The starting design is a nanobody that lies across a helix and a strand of its target, a bacterial cytoplasmic protein. All structures and binding effects described here are predicted by computation, not measured in a laboratory.

Target: MKGPWTSSGVETFKVVVGTGVIKLFIPECRSLKEKRAVIRRVISRVRHGFNVSMAEVGENDAWKRCTLGFAIVGNDRGHIDATMNAVMKCVDSLRLADIIDAKMEMINLSVIGGDQYLQEGKFDES

Starting design: QVQLQESGGGLVQAGGSLRLSCAKSGRGSWVLGWGWFRQAPGKEREFVAAIRWGGGRTNYADSVKGRFTILRDKGMNTAYLQMNSLEPEDTAVYYCAAVVVLFSGGGRQLFWGQGTQVTVSS

Predicted starting complex, target first:
Amino acid sequence: MKGPWTSSGVETFKVVVGTGVIKLFIPECRSLKEKRAVIRRVISRVRHGFNVSMAEVGENDAWKRCTLGFAIVGNDRGHIDATMNAVMKCVDSLRLADIIDAKMEMINLSVIGGDQYLQEGKFDES
Amino acid sequence: QVQLQESGGGLVQAGGSLRLSCAKSGRGSWVLGWGWFRQAPGKEREFVAAIRWGGGRTNYADSVKGRFTILRDKGMNTAYLQMNSLEPEDTAVYYCAAVVVLFSGGGRQLFWGQGTQVTVSS
Repeated sequence: MKGPWTSSGVETFKVVVGTGVIKLFIPECRSLKEKRAVIRRVISRVRHGFNVSMAEVGENDAWKRCTLGFAIVGNDRGHIDATMNAVMKCVDSLRLADIIDAKMEMINLSVIGGDQYLQEGKFDES
Repeated sequence: QVQLQESGGGLVQAGGSLRLSCAKSGRGSWVLGWGWFRQAPGKEREFVAAIRWGGGRTNYADSVKGRFTILRDKGMNTAYLQMNSLEPEDTAVYYCAAVVVLFSGGGRQLFWGQGTQVTVSS
């Protein structure tokens, strides 16, 4: 079996970002200190299991509510989809907070540059 | 995309039991909550039961409290309606509903199944 380059081609790839916000309700919480402890534990467990950026982004003054933001980068929408699902399952399975709302998005980034500039030759002042 | 399919309907004698199931298909989504509704001939569709959030908070119509139980599985792709002590007045088409977040974009959206007939004879 030959390697991935059988015709001397240039490999291209996409960048996919899965991102969103998750609203949490923390029924047993009685103080902002207790809320921070719950939130740190949730974030720690998610980051231990997944390559994800996650932080509290809203409802900082509420004892029983929190809004978490997150982002996951990769090169395959299917993998990002599966990872987002696994993160949601992780948060839910901890039983530390209830997921009461969410808003999600996937963003595709085009490959920057490439052979179009090299092939056109006349694109130079735009 | 997201599709819901009910099953488990049928004919049952008064006093009997049935369990309805609702299966969600389609990837790239998270279910925030499930609901069951019903519509008898000539009547408006009415709320029966809901189970919301990861903590499993439930809510029931007064007419079914104590007799019906809404359940969901841990995989978050299936909901159930356990119906006990059935009465002829429970005869209806039962619809499942799910409030879903799509990973591809947007906030919560509501999806409906196609319905399953439940007939309770005296």

Numbering runs sequentially along each chain. The binder's Trp30 (CDR1) rests on target Met88, Lys89, Asp92 and Ile99, while CDR2 sits by target Arg95, Asp98 and Ile100. CDR3 follows the strand from target Asp101 to Glu105 and reaches across to the helix. Each step makes one swap in the parent, the best design so far.

## Step 1: Gly54Ser

The binder's Gly54, in CDR2, makes a backbone hydrogen bond to target Arg95. In the event of Gly54Ser, affinity is predicted to increase, and this becomes the parent. The serine packs against target Asp98 and Ile99 and hydrogen-bonds to Asp92 and the Ile99 backbone. Binder Trp53 also bonds to Asp92. These gains probably outweigh the backbone bonds lost, including those from binder Gly28 and Gly55.

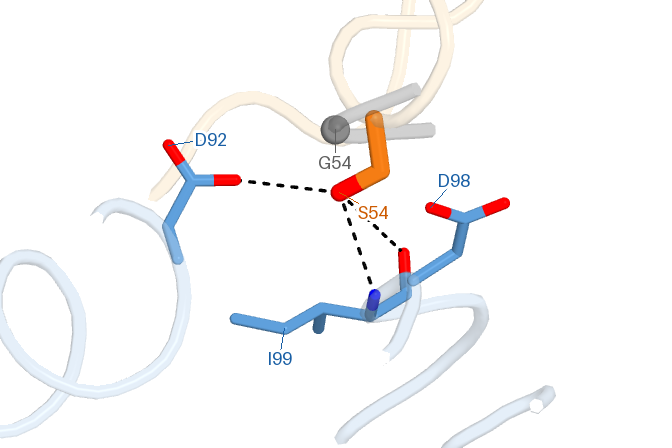
Gly54Ser beside target Asp92, Asp98 and Ile99, with the old residue gray, the new one orange and target residues blue. Dashes in these pictures mark polar contacts in a single prediction; only those that persist from model to model count as bonds in the text.

## Step 2: Arg108Pro

The binder's Arg108, in CDR3, forms a salt bridge with target Asp101. With Arg108Pro, the predicted hold loosens, and the parent stays. Proline only grazes target Asp101 and Ala102, and losing the charge pair is the likely cost.

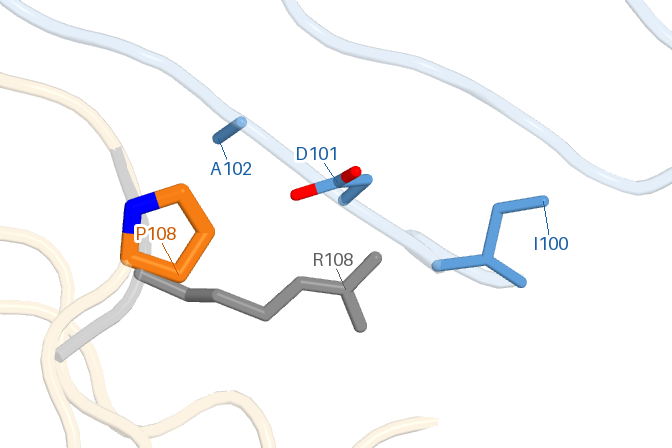
Arg108Pro with target Ile100, Asp101 and Ala102.

## Step 3: Gly106Asn

The binder's Gly106, in CDR3, pairs backbone to backbone with target Met104. With Gly106Asn, the modelled grip is far worse, and the swap is dropped. Asparagine finds no lasting contact, and binder Trp30 and Phe103 each lose some packing. The loop may need a backbone shape that glycine adopts most easily.

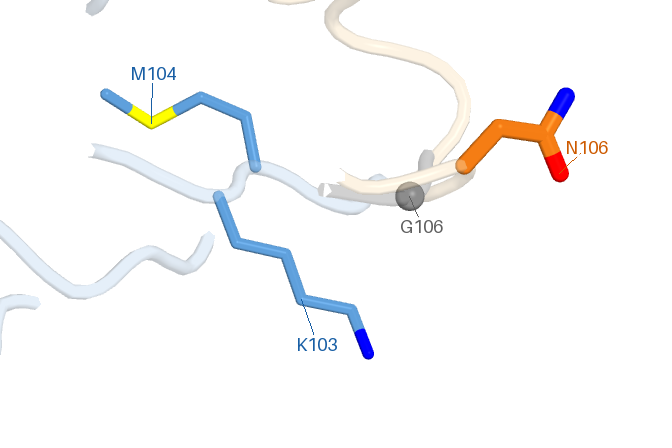
Gly106Asn with target Lys103 and Met104.

## Step 4: Trp53Phe

The binder's Trp53, in CDR2, hydrogen-bonds to target Asp92. If Trp53Phe is made, the binder is expected to bind worse, so tryptophan stays. Phenylalanine, which has no ring NH to donate, settles on target Ile100. Binder Ser54 loses its own bond to Asp92, suggesting that the whole loop is disturbed.

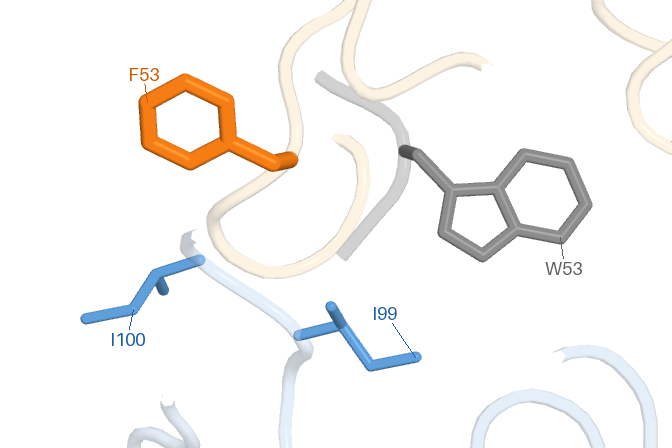
Trp53Phe with target Ile99 and Ile100, the old binder laid onto the new pose.

## Step 5: Phe103Asp

The binder's Phe103, in CDR3, nestles among target Asp81, Met84, Asn85, Met88 and Met104. Following Phe103Asp, predicted binding is far weaker, and the parent stands. No reliable pose emerges. A small charged group probably suits this methionine-rich surface poorly, and target Asp81 may repel it.

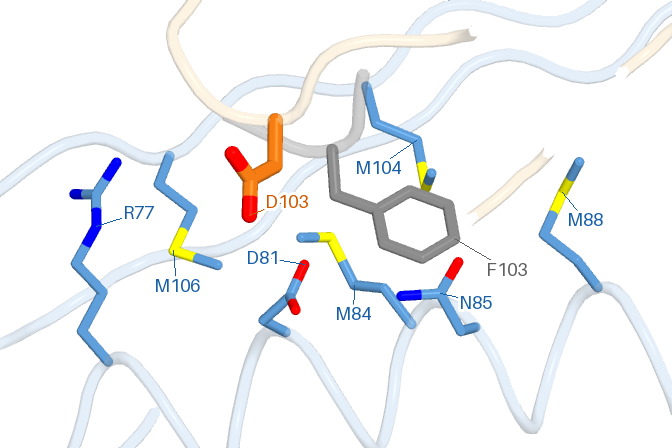
Phe103Asp with target Arg77, Asp81, Met84, Asn85, Met88, Met104 and Met106.

## Step 6: Leu102Gly

The binder's Leu102, in CDR3, only brushes target Met104. In the event of Leu102Gly, predicted affinity decreases, so leucine stays. Glycine makes equally little contact, but the backbone bond to Met104 moves from binder Gly106 to Gly105, and binder Phe103 leaves target Met88. Leucine may help hold the loop's shape.

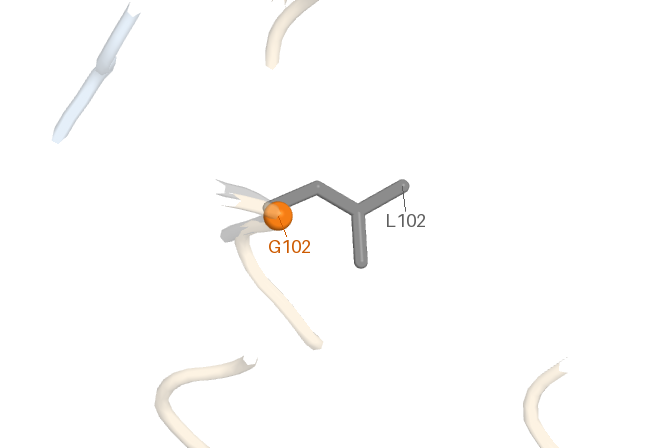
Leu102Gly, with no target residue near enough to draw.

## Step 7: Gly106Ser

The binder's Gly106 still bonds to the backbone of target Met104. With Gly106Ser, the computed hold loosens greatly, and the parent is kept. Serine loses that bond and makes no stable contact, so even a small side chain seems to upset the loop.

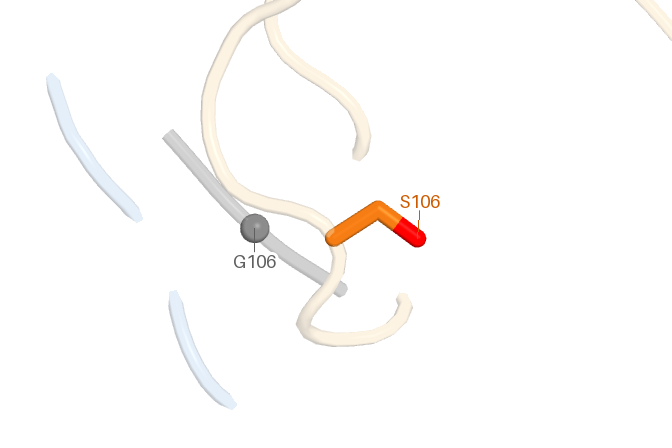
Gly106Ser, the old binder laid onto the new pose, with no target residue near enough to draw.

## Step 8: Ser54Tyr

The binder's Ser54 hydrogen-bonds to target Asp92 and the Ile99 backbone, and packs against Asp98 and Ile99. With Ser54Tyr, the binder is predicted to grip worse, and serine stays. Tyrosine lies on target Asp98, Ile99 and Ile100 but makes neither bond, probably because its hydroxyl sits too far out.

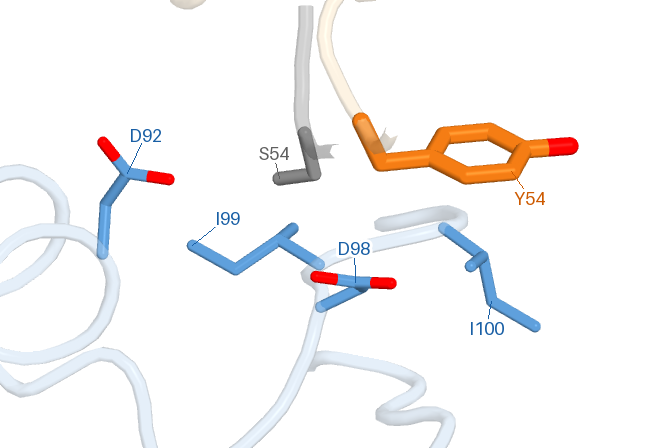
Ser54Tyr with target Asp92, Asp98, Ile99 and Ile100.

## Step 9: Leu32Ile

The binder's Leu32, in CDR1, rests against target Asp101. If Leu32Ile is made, the binder is expected to bind far worse, and the swap is dropped. Isoleucine only skims target Ile99 and Ile100, and binder Trp53 and Gly106 lose their hydrogen bonds. Branching nearer the backbone may unsettle the neighboring loops.

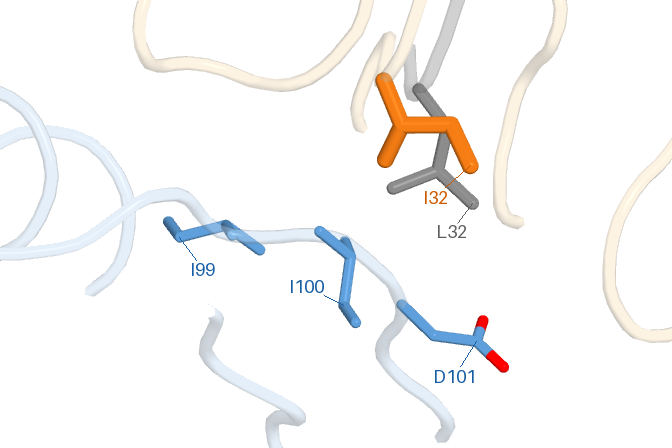
Leu32Ile with target Ile99, Ile100 and Asp101.

## Step 10: Ser104Val

The binder's Ser104, in CDR3, lightly touches target Arg77, Glu105 and Met106. Following Ser104Val, modelled binding is far weaker, and the parent remains. There is no trustworthy pose to explain this, though a branched, nonpolar residue may suit the loop poorly.

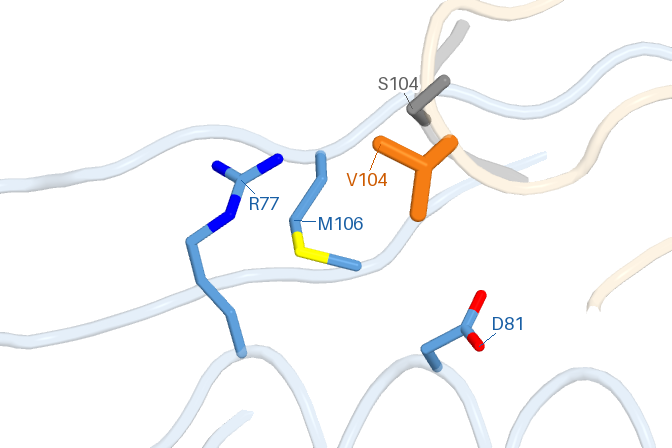
Ser104Val with target Arg77, Asp81 and Met106.

## Step 11: Ser29Phe

The binder's Ser29, in CDR1, grazes target Asn85. In the event of Ser29Phe, predicted affinity increases, giving a new parent. Phenylalanine also only grazes Asn85. Elsewhere, binder Arg52 and Arg108 gain packing on target Ile100 and Asp101 respectively, while binder Phe103 leaves target Met88. The benefit appears indirect.

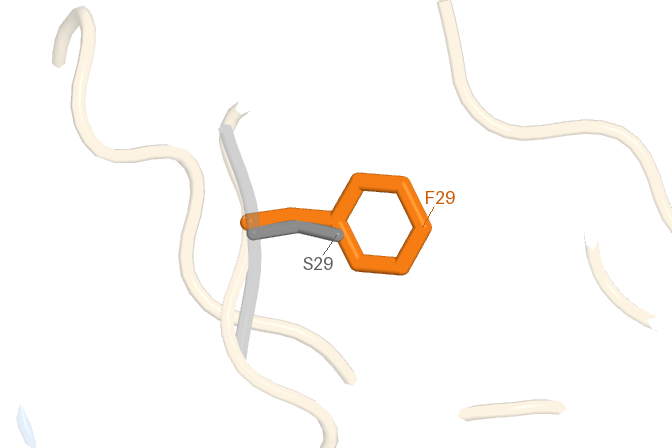
Ser29Phe, with no target residue near enough to draw.

## Step 12: Gly106Ser

In this parent too, the binder's Gly106 pairs with the backbone of target Met104. With Gly106Ser, the predicted hold loosens, and glycine stays. Serine again has no lasting contact. Binder Arg27 gains a salt bridge to target Asp81 and binder Phe103 a backbone bond to target Glu105, which may soften the loss this time.

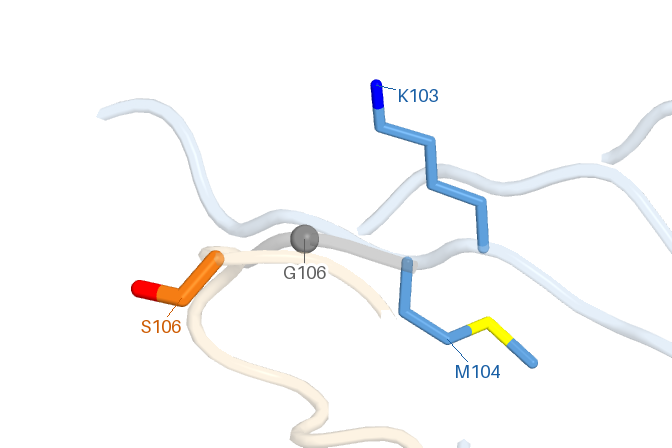
Gly106Ser with target Lys103 and Met104.

## Step 13: Val101Leu

The binder's Val101, in CDR3, sits against target Ala102, Lys103 and Met104. With Val101Leu, the modelled grip is worse, so valine stays. Leucine meets target Asp101 instead and the pose shifts, costing binder Trp30, Leu32 and Arg52 some packing. The longer side chain probably cannot fit in valine's place.

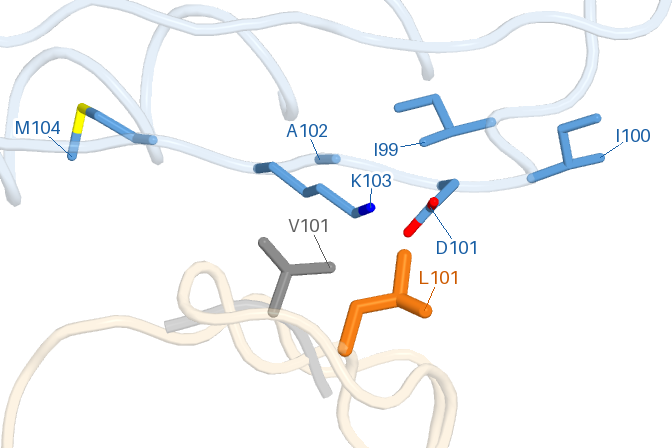
Val101Leu with the target strand from Ile99 through Met104.

## Step 14: Trp34Met

The binder's Trp34, in CDR1, has no consistent contact with the target. If Trp34Met is made, the binder is predicted to bind better, and this becomes the parent. Methionine makes no lasting contact either. Binder Lys74, in the framework, gains a salt bridge to target Asp92, and binder Phe103 gains packing on target Asp81 and a backbone bond to Glu105. Binder Trp53 and Gly106 lose their hydrogen bonds. The smaller residue may let the loops reseat.

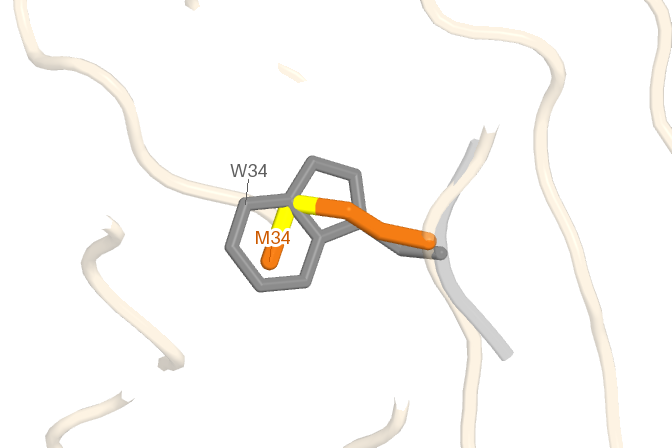
Trp34Met, with no target residue near enough to draw.

## Step 15: Gly55Ser

The binder's Gly55, in CDR2, brushes target Asp98. Following Gly55Ser, predicted binding is about as strong as before, and the parent is kept. Serine packs against Asp98 while binder Arg52 leaves target Ile100, and the two effects may cancel.

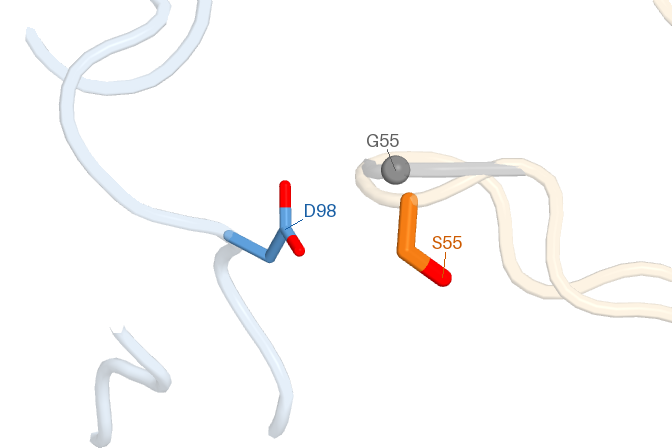
Gly55Ser with target Asp98.

## Step 16: Ser54Thr

The binder's Ser54 retains its bonds to target Asp92 and the Ile99 backbone. In the event of Ser54Thr, predicted affinity decreases, so serine stays. Threonine keeps the Asp92 bond and packs against target Asp92, Asp98 and Ile99, but loses the backbone bond. Its extra methyl probably moves the hydroxyl out of position.

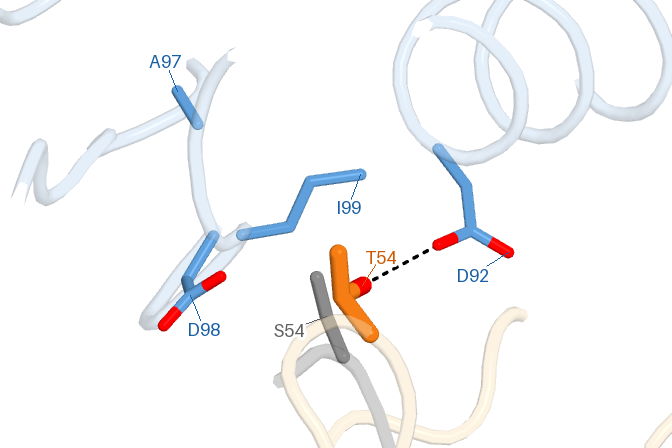
Ser54Thr with target Asp92, Ala97, Asp98 and Ile99.

## Step 17: Ser104Ile

The binder's Ser104 lightly touches target Arg77, Met104, Glu105 and Met106. With Ser104Ile, the computed hold loosens, and the parent stands. Isoleucine only skims target Arg77 and Met106, and binder Arg52 leaves target Ile100. As with valine, branching may be the trouble, though the contacts do not settle it.

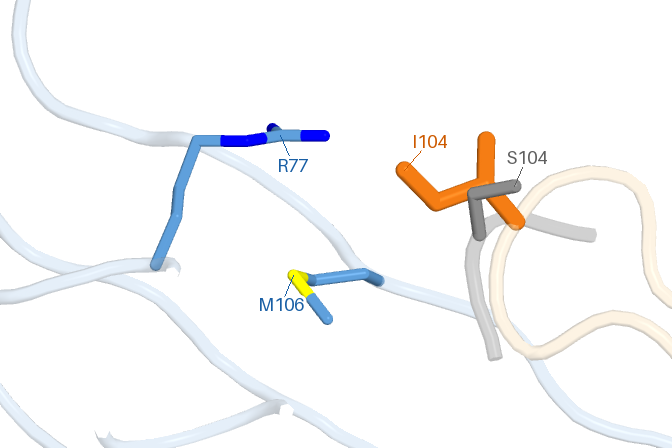
Ser104Ile with target Arg77 and Met106.

## The final design

The best design carries Gly54Ser, Ser29Phe and Trp34Met. It is predicted to bind far better than the start, with a confidently modelled interface.

Final design: QVQLQESGGGLVQAGGSLRLSCAKSGRGFWVLGMGWFRQAPGKEREFVAAIRWSGGRTNYADSVKGRFTILRDKGMNTAYLQMNSLEPEDTAVYYCAAVVVLFSGGGRQLFWGQGTQVTVSS

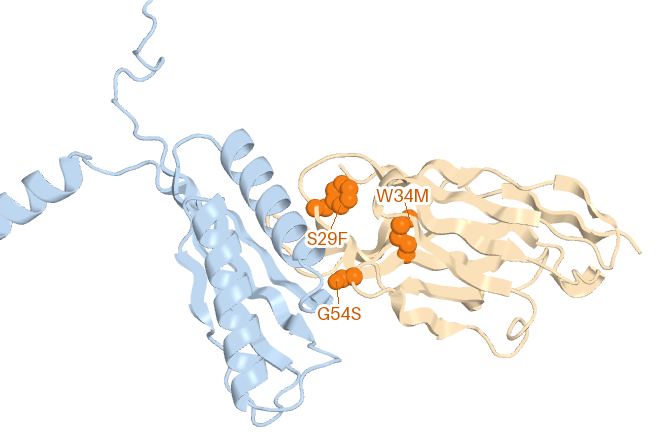
The final complex, with the target pale blue, the binder pale orange and side chains that differ from the start as orange spheres.

The predictions favor a binder that spans the target's helix and strand. Nonpolar packing comes from binder Phe103 against target Met84 and Met104, binder Trp30 against target Met88 and Ile99, and the compact binder Val101 and Leu32 along the strand. Phe103 also pairs its backbone with target Glu105 and Met106. Target Asp92 and Asp101 suit positive partners, here binder Lys74 and Arg108. Binder position 54 does best with serine, whose hydroxyl can reach both target Asp92 and the Ile99 backbone.

Within the binder, the predictions also favor keeping Trp53, Leu102, Ser104 and Gly106, with Phe29 and Met34 apparently helping indirectly. They argue against an acid at 103, proline at 108, a side chain at 106, branching near the backbone at 32 or 104, and extra bulk at 54 or 101.